Side-chain requirements of a minibinder for a YbaB/EbfC protein

The target is a bacterial nucleoid-associated protein of the YbaB/EbfC family. Its binding site is formed mainly by two helices, one near each end of the chain, with a short loop alongside. Leucines, methionines and alanines provide a nonpolar surface, interspersed with lysines and glutamines.

Target sequence: MFDKMKQLMELKKQADQIKRELDAITTEVSEVPGVKVVVTGSQSFRSIEIDGELLNVDNKRRLEGDLLRSVNAAIKKSQQLAAQKMKDVMPGLPGF

Starting binder sequence: MDPKVRRYIDFAEAVFRRNGYDPRNPRVKEMIVKAGLVLHLILEGTPSPEEMASFAEAFERAAQ

In silico complex, binder last:
């Protein structure tokens, strides 16, 4: 009879292709002014840009907080991209 | 069930609920487990043998 573990292993192969597609999709997150983060749909960070005006010793703690919020926001956007891709492709995947 | 596997299945379930699917439907339950595996592969990497067995157990339960 058909093995459920075998079904999942076959799906894993197709998921690798989905991951490759998500690696190619980027989103730009500007959660706070002056900080821009670019991340893929597979949670690979491509760039972080910080306005030079924010780079001074008096701004250190604020900038650290802004970076933390920006990275977390980028992770959430990346998860949303992965979830959307999953929703869009699941009906057409073999074994569904 | 492995706690990490549970988190990915729960994440997938939330996605399906948000899109109007009833997670009590056996076919939807199967789709949710498959989606959890896909999300694990995308965000964590290849499941360990223990994690894969946990996905398979969840898939078998969903089919009933």
């Amino acid at each position: 009879m058909f093995d459920k573990m075998k079904q999942l292993m076959e799906l894993k192969k197709q998921a690798d292709q989905i991951k490759r597609e998500l690696d190619a999709i980027t989103t730009e997150v500007s959660e706070v002014p002056g900080v821009k983060v670019v991340v893929t749909g597979s949670q690979s960070f491509r760039s972080i840009e910080i306005d030079g005006e924010l780079l001074n010793v008096d701004n250190k703690r604020r900038l650290e907080g802004d970076l933390l919020r920006s990275v977390n926001a980028a992770i959430k956007k990346s998860q949303q991209l992965a979830a959307q891709k999953m929703k869009d492709v699941m009906p057409g995947l073999p074994g569904f | 069930m492995d706690p990490k596997v549970r988190r990915y299945i729960d994440f997938a379930e939330a996605v399906f609920r948000r899109n109007g699917y009833d997670p009590r439907n056996p076919r939807v339950k199967e789709m949710i487990v498959k989606a959890g595996l896909v999300l694990h592969l995308i965000l964590e990497g290849t499941p360990s043998p223990e994690e894969m067995a946990s996905f398979a157990e969840a898939f078998e339960r969903a089919a009933q």

The binder has 64 residues and three helices. Helix 1 rests against target Q79, A83 and K87, while helix 3 covers the stretch from target K4 to M9. Helix 2 contacts both target helices and reaches the loop at target S42 and Q43.

All structures and outcomes here are computed predictions, and no binding has been measured. Each mutation is made in the binder, on the current lead, which at first is the starting design.

1. F55W is predicted to be tolerated, ranking about level with the starting design. Binder F55, in helix 3, only grazes target L8, and the larger tryptophan finds no consistent partner. Binder I42 gains contact with target A15, while binder M52 and A56 lose target M5, and M52 also loses target M9. Position 55 seems peripheral, and the current lead keeps phenylalanine.

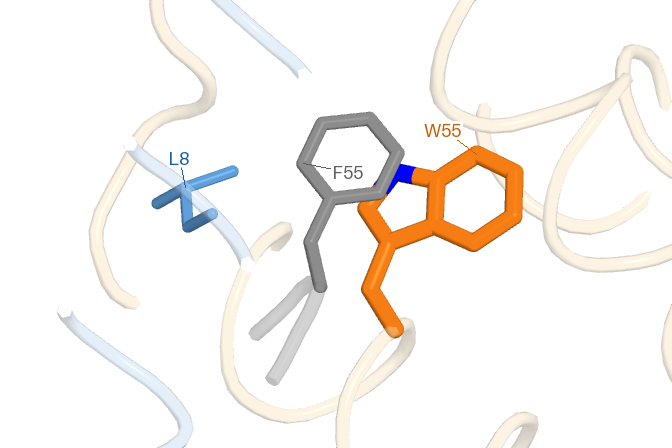
F55W near target L8, with the old side chain gray, the new one orange and target residues blue. Each close-up shows one of several predicted models, with close polar atoms joined by dashes; some don't hold up in repeat predictions, and the text doesn't count them.

2. With L39I, predicted affinity is lower. Binder L39, in helix 2, lies against target A82 and M86, whereas the mutant cannot be placed reliably on the target. Isoleucine matches leucine in size and nonpolar character but branches closer to the backbone, so shape may matter here.

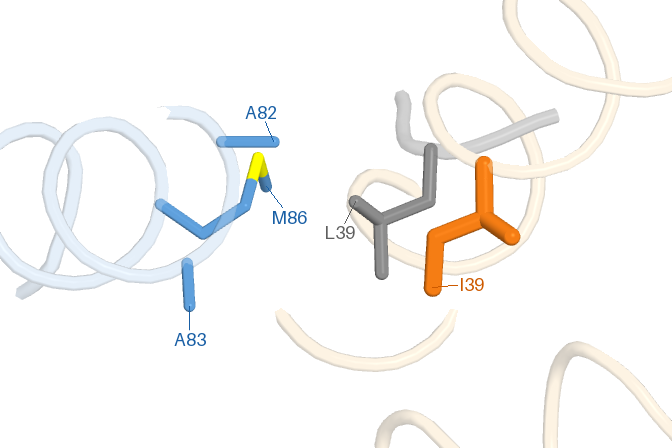
L39I with target A82, A83 and M86.

3. L43D is predicted to be damaging. Near the end of helix 2, binder L43 leans on Q43 of the target loop. With aspartate, the arrangement of the complex becomes uncertain. A short, charged side chain probably cannot replace the packing surface that leucine offers the glutamine.

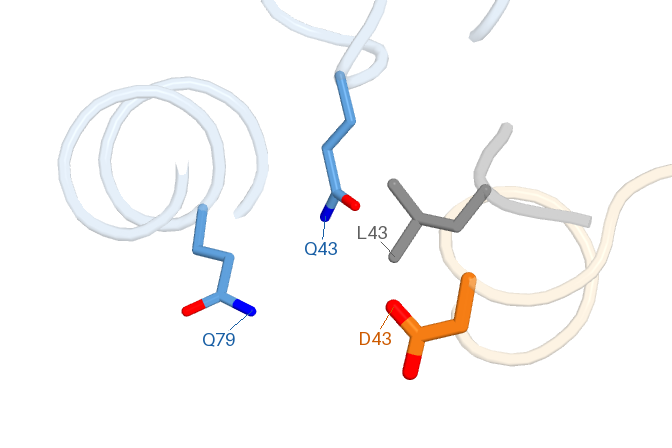
L43D beside target Q43 and Q79.

4. Predicted affinity is lower for V15A. Binder V15 projects from helix 1 onto target A83, and the alanine mutant has no well-defined binding mode. Because the target residue is itself small, the binder may need the extra reach of valine to fill the space between the helices.

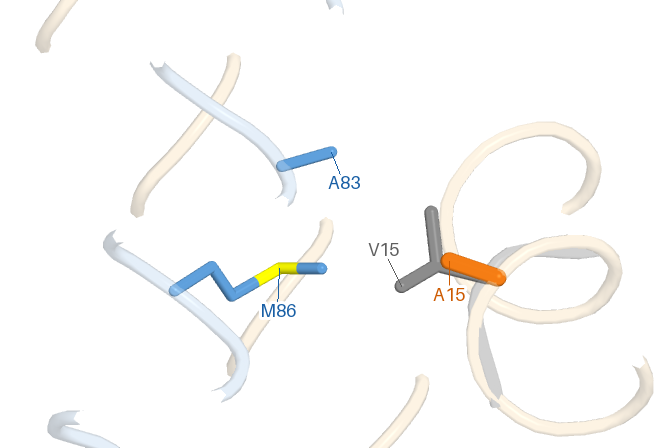
V15A laid onto the earlier design's pose, with target A83 and M86.

5. The mutation I42H is predicted to be damaging. Binder I42, in helix 2, sits among target K19, L22 and S42, where helix and loop come together. The mutant's placement is too uncertain to assign contacts. A flat, polar ring is plausibly a poor substitute for a branched hydrocarbon next to target L22.

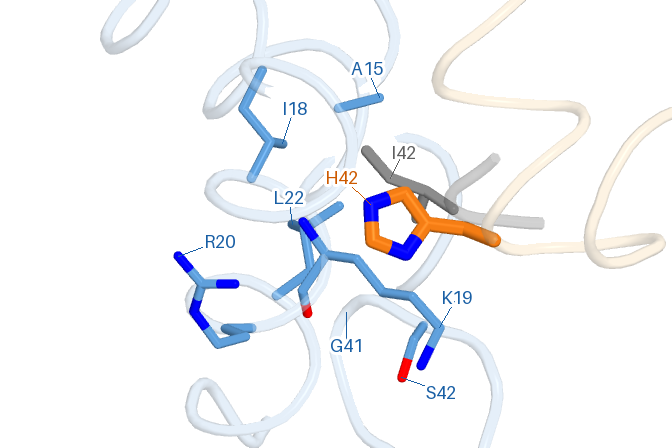
I42H among target residues including I18, K19, L22 and S42.

6. L37F is predicted to be advantageous. Binder L37, in helix 2, touches only target L8, while phenylalanine spans target L8, L11 and K12. The broader ring probably suits this strip of leucines and the hydrocarbon part of the lysine. The binder also shifts, bringing its V15 against target F96 and its F16 against target L93 and P94. Binder N19 leaves target K87, binder M31 leaves target F96, and binder K34 loses its hydrogen bond to the backbone of target G95. This mutant becomes the current lead.

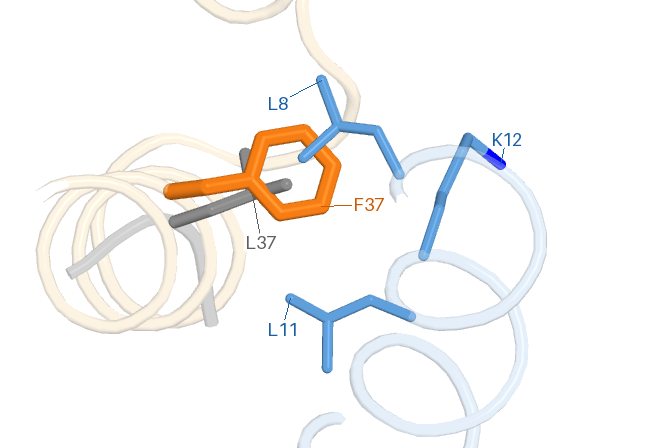
L37F with target L8, L11 and K12.

7. On the L37F background, I42M gives much lower predicted affinity. In the shifted complex, binder I42 contacts target L22 and M86, but methionine yields no dependable model of binding. Nonpolar character alone appears insufficient, and the site may need the compact, less flexible shape of isoleucine.

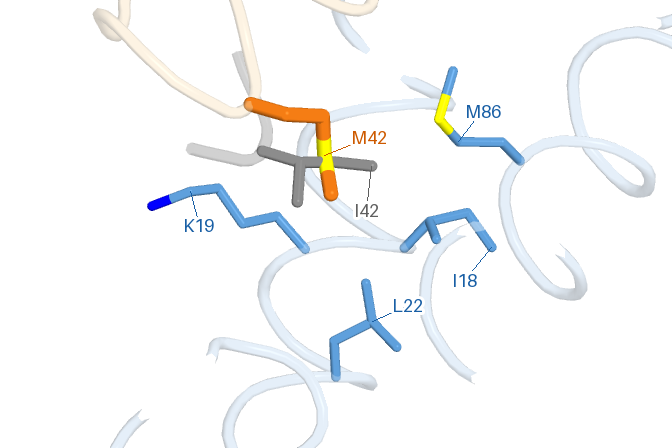
I42M with target I18, K19, L22 and M86.

8. L39R is predicted to be damaging. Binder L39 rests on target M86 in the current lead, and arginine contacts target F96 instead. Binder A35 loses target M90, and binder N19 loses a hydrogen bond to the backbone of target G95. Taken with L39I, this suggests that the surface around target M86 prefers both the shape and the nonpolar chemistry of leucine.

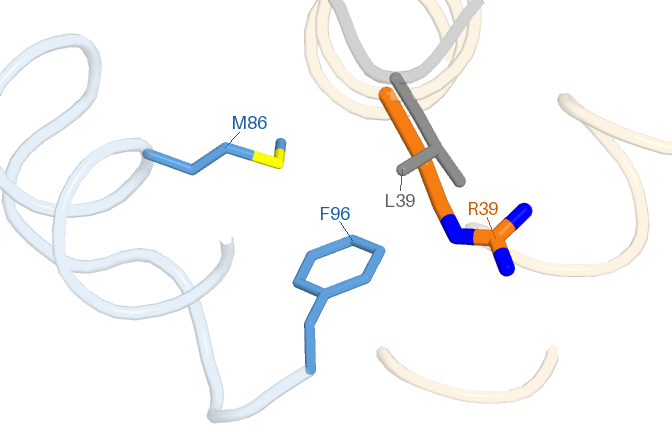
L39R near target M86 and F96.

9. For K34M, predicted affinity is much lower. Binder K34, in helix 2, lies along target L11 and M90, a reminder that lysine can pack through its carbon chain. Methionine could in principle do the same, yet the mutant has no reliable docking arrangement. The charged tip may matter, although these packing contacts do not show why.

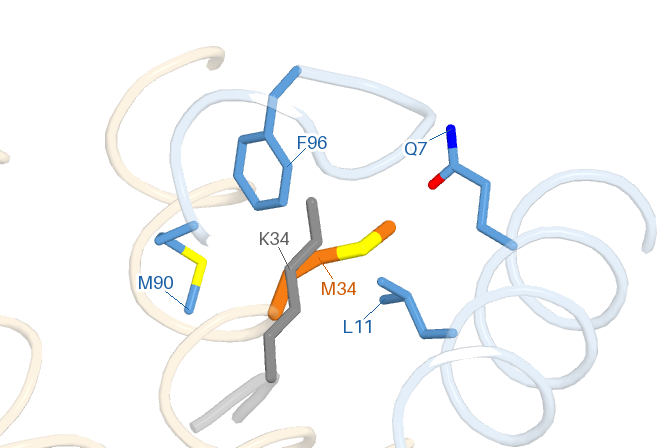
K34M with target Q7, L11, M90 and F96.

10. G45M is predicted to be strongly damaging. Binder G45 sits in the loop after helix 2 and only brushes target K19. With methionine, the binder's position on the target is unresolved. So light a contact does not explain the result; the loop may need a backbone conformation that glycine adopts easily, or may lack room for a side chain.

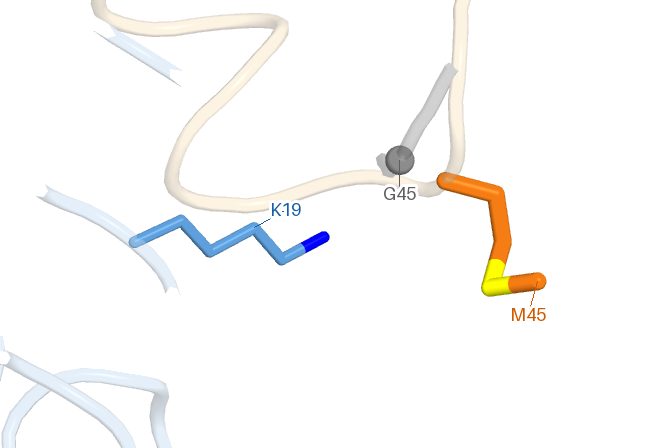
G45M beside target K19.

11. The V38Y mutant has much lower predicted affinity. Binder V38, in helix 2, touches L11 and A15 on one target helix and M86 on the other. No trustworthy complex emerges with tyrosine, whose large ring and hydroxyl probably do not fit this central, nonpolar space.

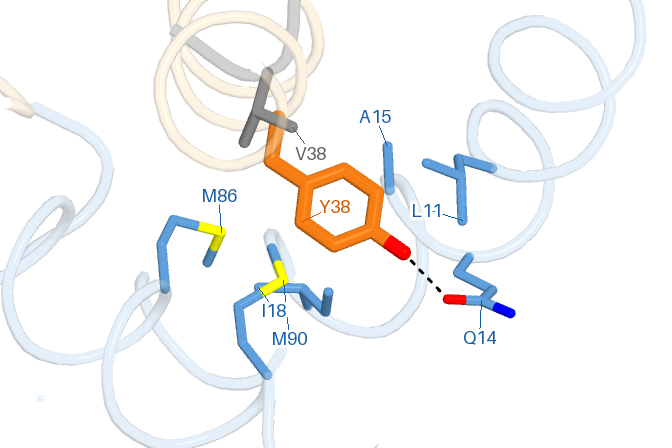
V38Y among target residues including L11, A15 and M86.

12. K34Y is predicted to be severely damaging. The lysine's contacts with target L11 and M90 give way to an uncertain binding mode. Since neither flexible methionine nor aromatic tyrosine can stand in for binder K34, its positive charge or amino group is a plausible requirement.

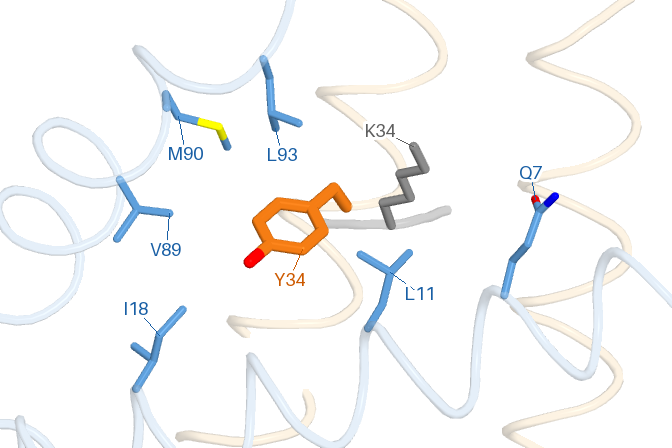
K34Y with target residues including Q7, L11 and M90.

13. M52F lowers predicted affinity. Binder M52, in helix 3, contacts target M5, L8 and M9, and phenylalanine keeps the same partners. Elsewhere, binder A35 loses target M90. The local contacts do not account for the outcome, though a rigid ring might subtly change how the binder sits.

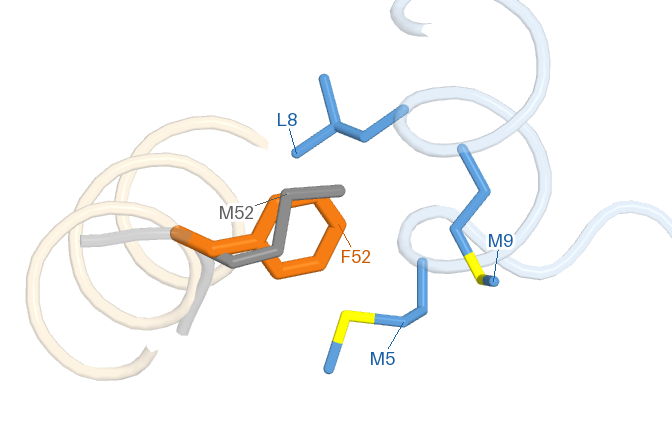
M52F against target M5, L8 and M9.

14. The mutation L43Y is predicted to be damaging. Tyrosine meets target Q43 as leucine does, but binder F16 and N19 both lose target P94, and N19 no longer hydrogen bonds to the backbone of target G95. The added bulk may disturb the fit at a distance. Together with L43D, this points to a medium-sized nonpolar residue at position 43.

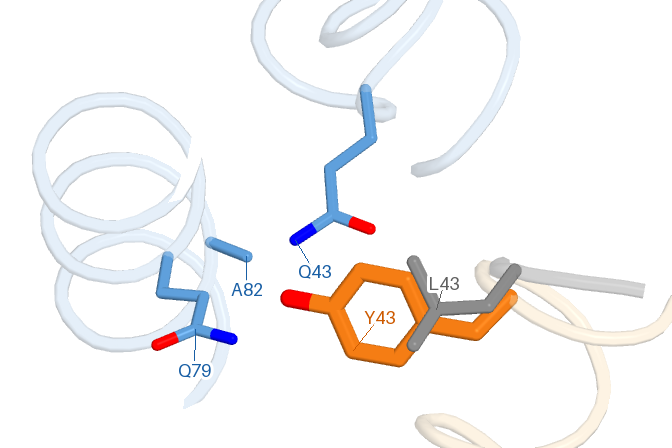
L43Y with target Q43, Q79 and A82.

15. Predicted affinity is far lower with I42E. Glutamate replaces the isoleucine that lies on target L22 and M86, and the binder can no longer be positioned with confidence. Burying a charge against these nonpolar residues would be costly. Like histidine and methionine, glutamate also lacks the shape of isoleucine, which may be the common cause.

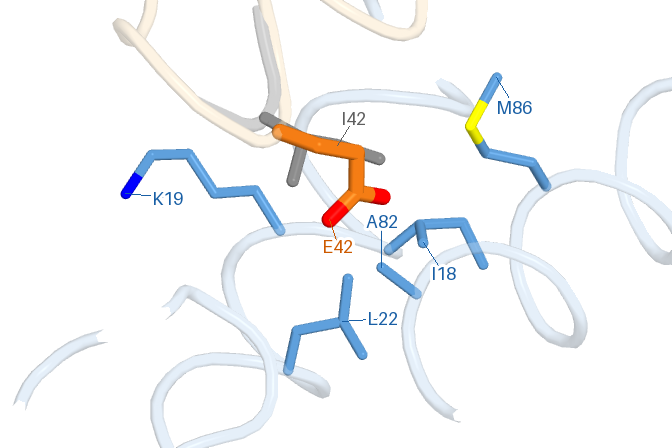
I42E laid onto the earlier design's pose, with target I18, K19, L22, A82 and M86.

16. E30W is predicted to be damaging. Binder E30, in helix 2, forms a salt bridge with target K4, whereas tryptophan settles against target F96 and the binder moves. Binder F11 gains target Q79, and binder N19 contacts and hydrogen bonds to target K87. However, binder V15 loses target F96, and binder F16 loses target L93 and P94. The new contacts apparently fail to make up for the lost salt bridge and packing.

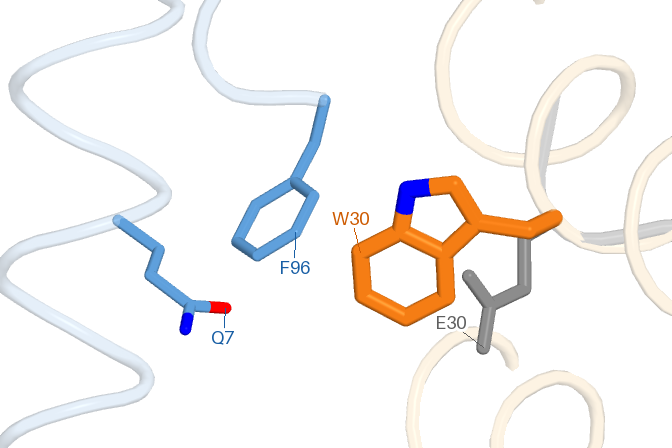
E30W with target Q7 and F96, the old binder laid onto the new pose.

17. With F59L, predicted affinity is much higher. Binder F59, in helix 3, contacts target K4, Q7 and L8; leucine keeps K4 and L8 but releases Q7. Binder K34 now hydrogen bonds to that glutamine, and binder L39 gains target F96. One reading is that the smaller side chain preserves the useful packing while freeing target Q7 for a polar partner. F59L joins L37F in the current lead.

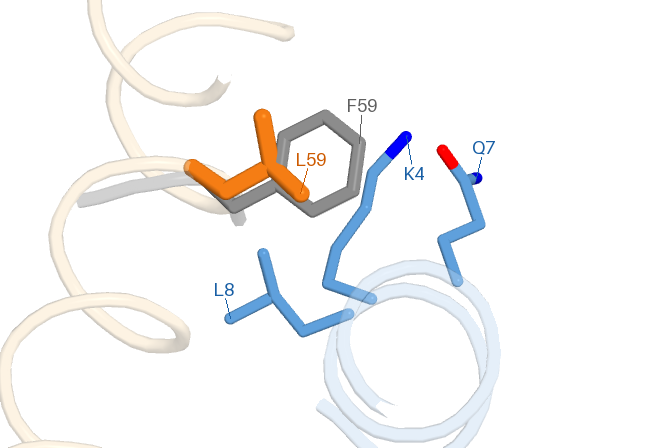
F59L with target K4, Q7 and L8.

18. L41I is predicted to be advantageous. Binder L41, in helix 2, touches target K12, A15, D16 and K19. Isoleucine packs only against K12 and A15, while its backbone forms a hydrogen bond with target K19. Elsewhere, binder M52 loses target M9. The altered branching may let the target lysine approach the binder's backbone, outweighing the lost packing. The mutation is kept.

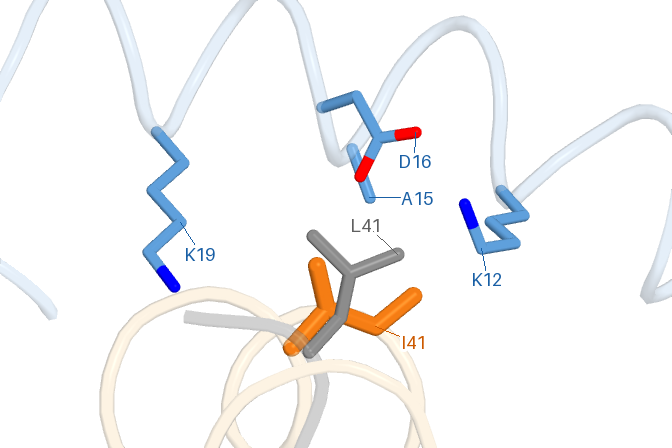
L41I with target K12, A15, D16 and K19.

The best design overall is L37F/L41I/F59L. Its predicted affinity is much higher than that of the starting design, and its interface is modelled with confidence.

Final binder sequence: MDPKVRRYIDFAEAVFRRNGYDPRNPRVKEMIVKAGFVLHIILEGTPSPEEMASFAEALERAAQ

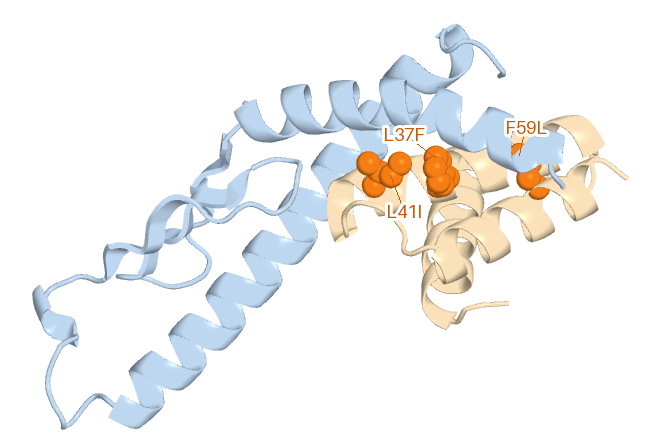
The whole final complex, with the target pale blue, the binder pale orange and the side chains of L37F/L41I/F59L as orange spheres.

The predictions favor a closely fitted nonpolar face on binder helix 2. Phenylalanine at position 37 covers target L8, L11 and K12, and a small valine at 38 meets target L11 and A15. Leucine suits position 39, against target A82 and M86, and position 43, against target Q43 and A82. Isoleucine suits position 41, beside target K12 and A15, and position 42, among target I18, K19, L22 and S42. Branching has to be judged site by site, since the same leucine-to-isoleucine mutation is predicted to be advantageous at 41 and damaging at 39.

Around this core, the models favor lysine at binder position 34, hydrogen bonded to target Q7, with leucine at 59 against target K4 and L8. They also favor retaining binder V15, E30, G45 and M52, although each is compared with only one alternative. The changes they disfavor include charged residues at 39, 42 and 43, aromatic rings at 30, 34, 38, 43 and 52, and methionine at 34, 42 or the loop position 45.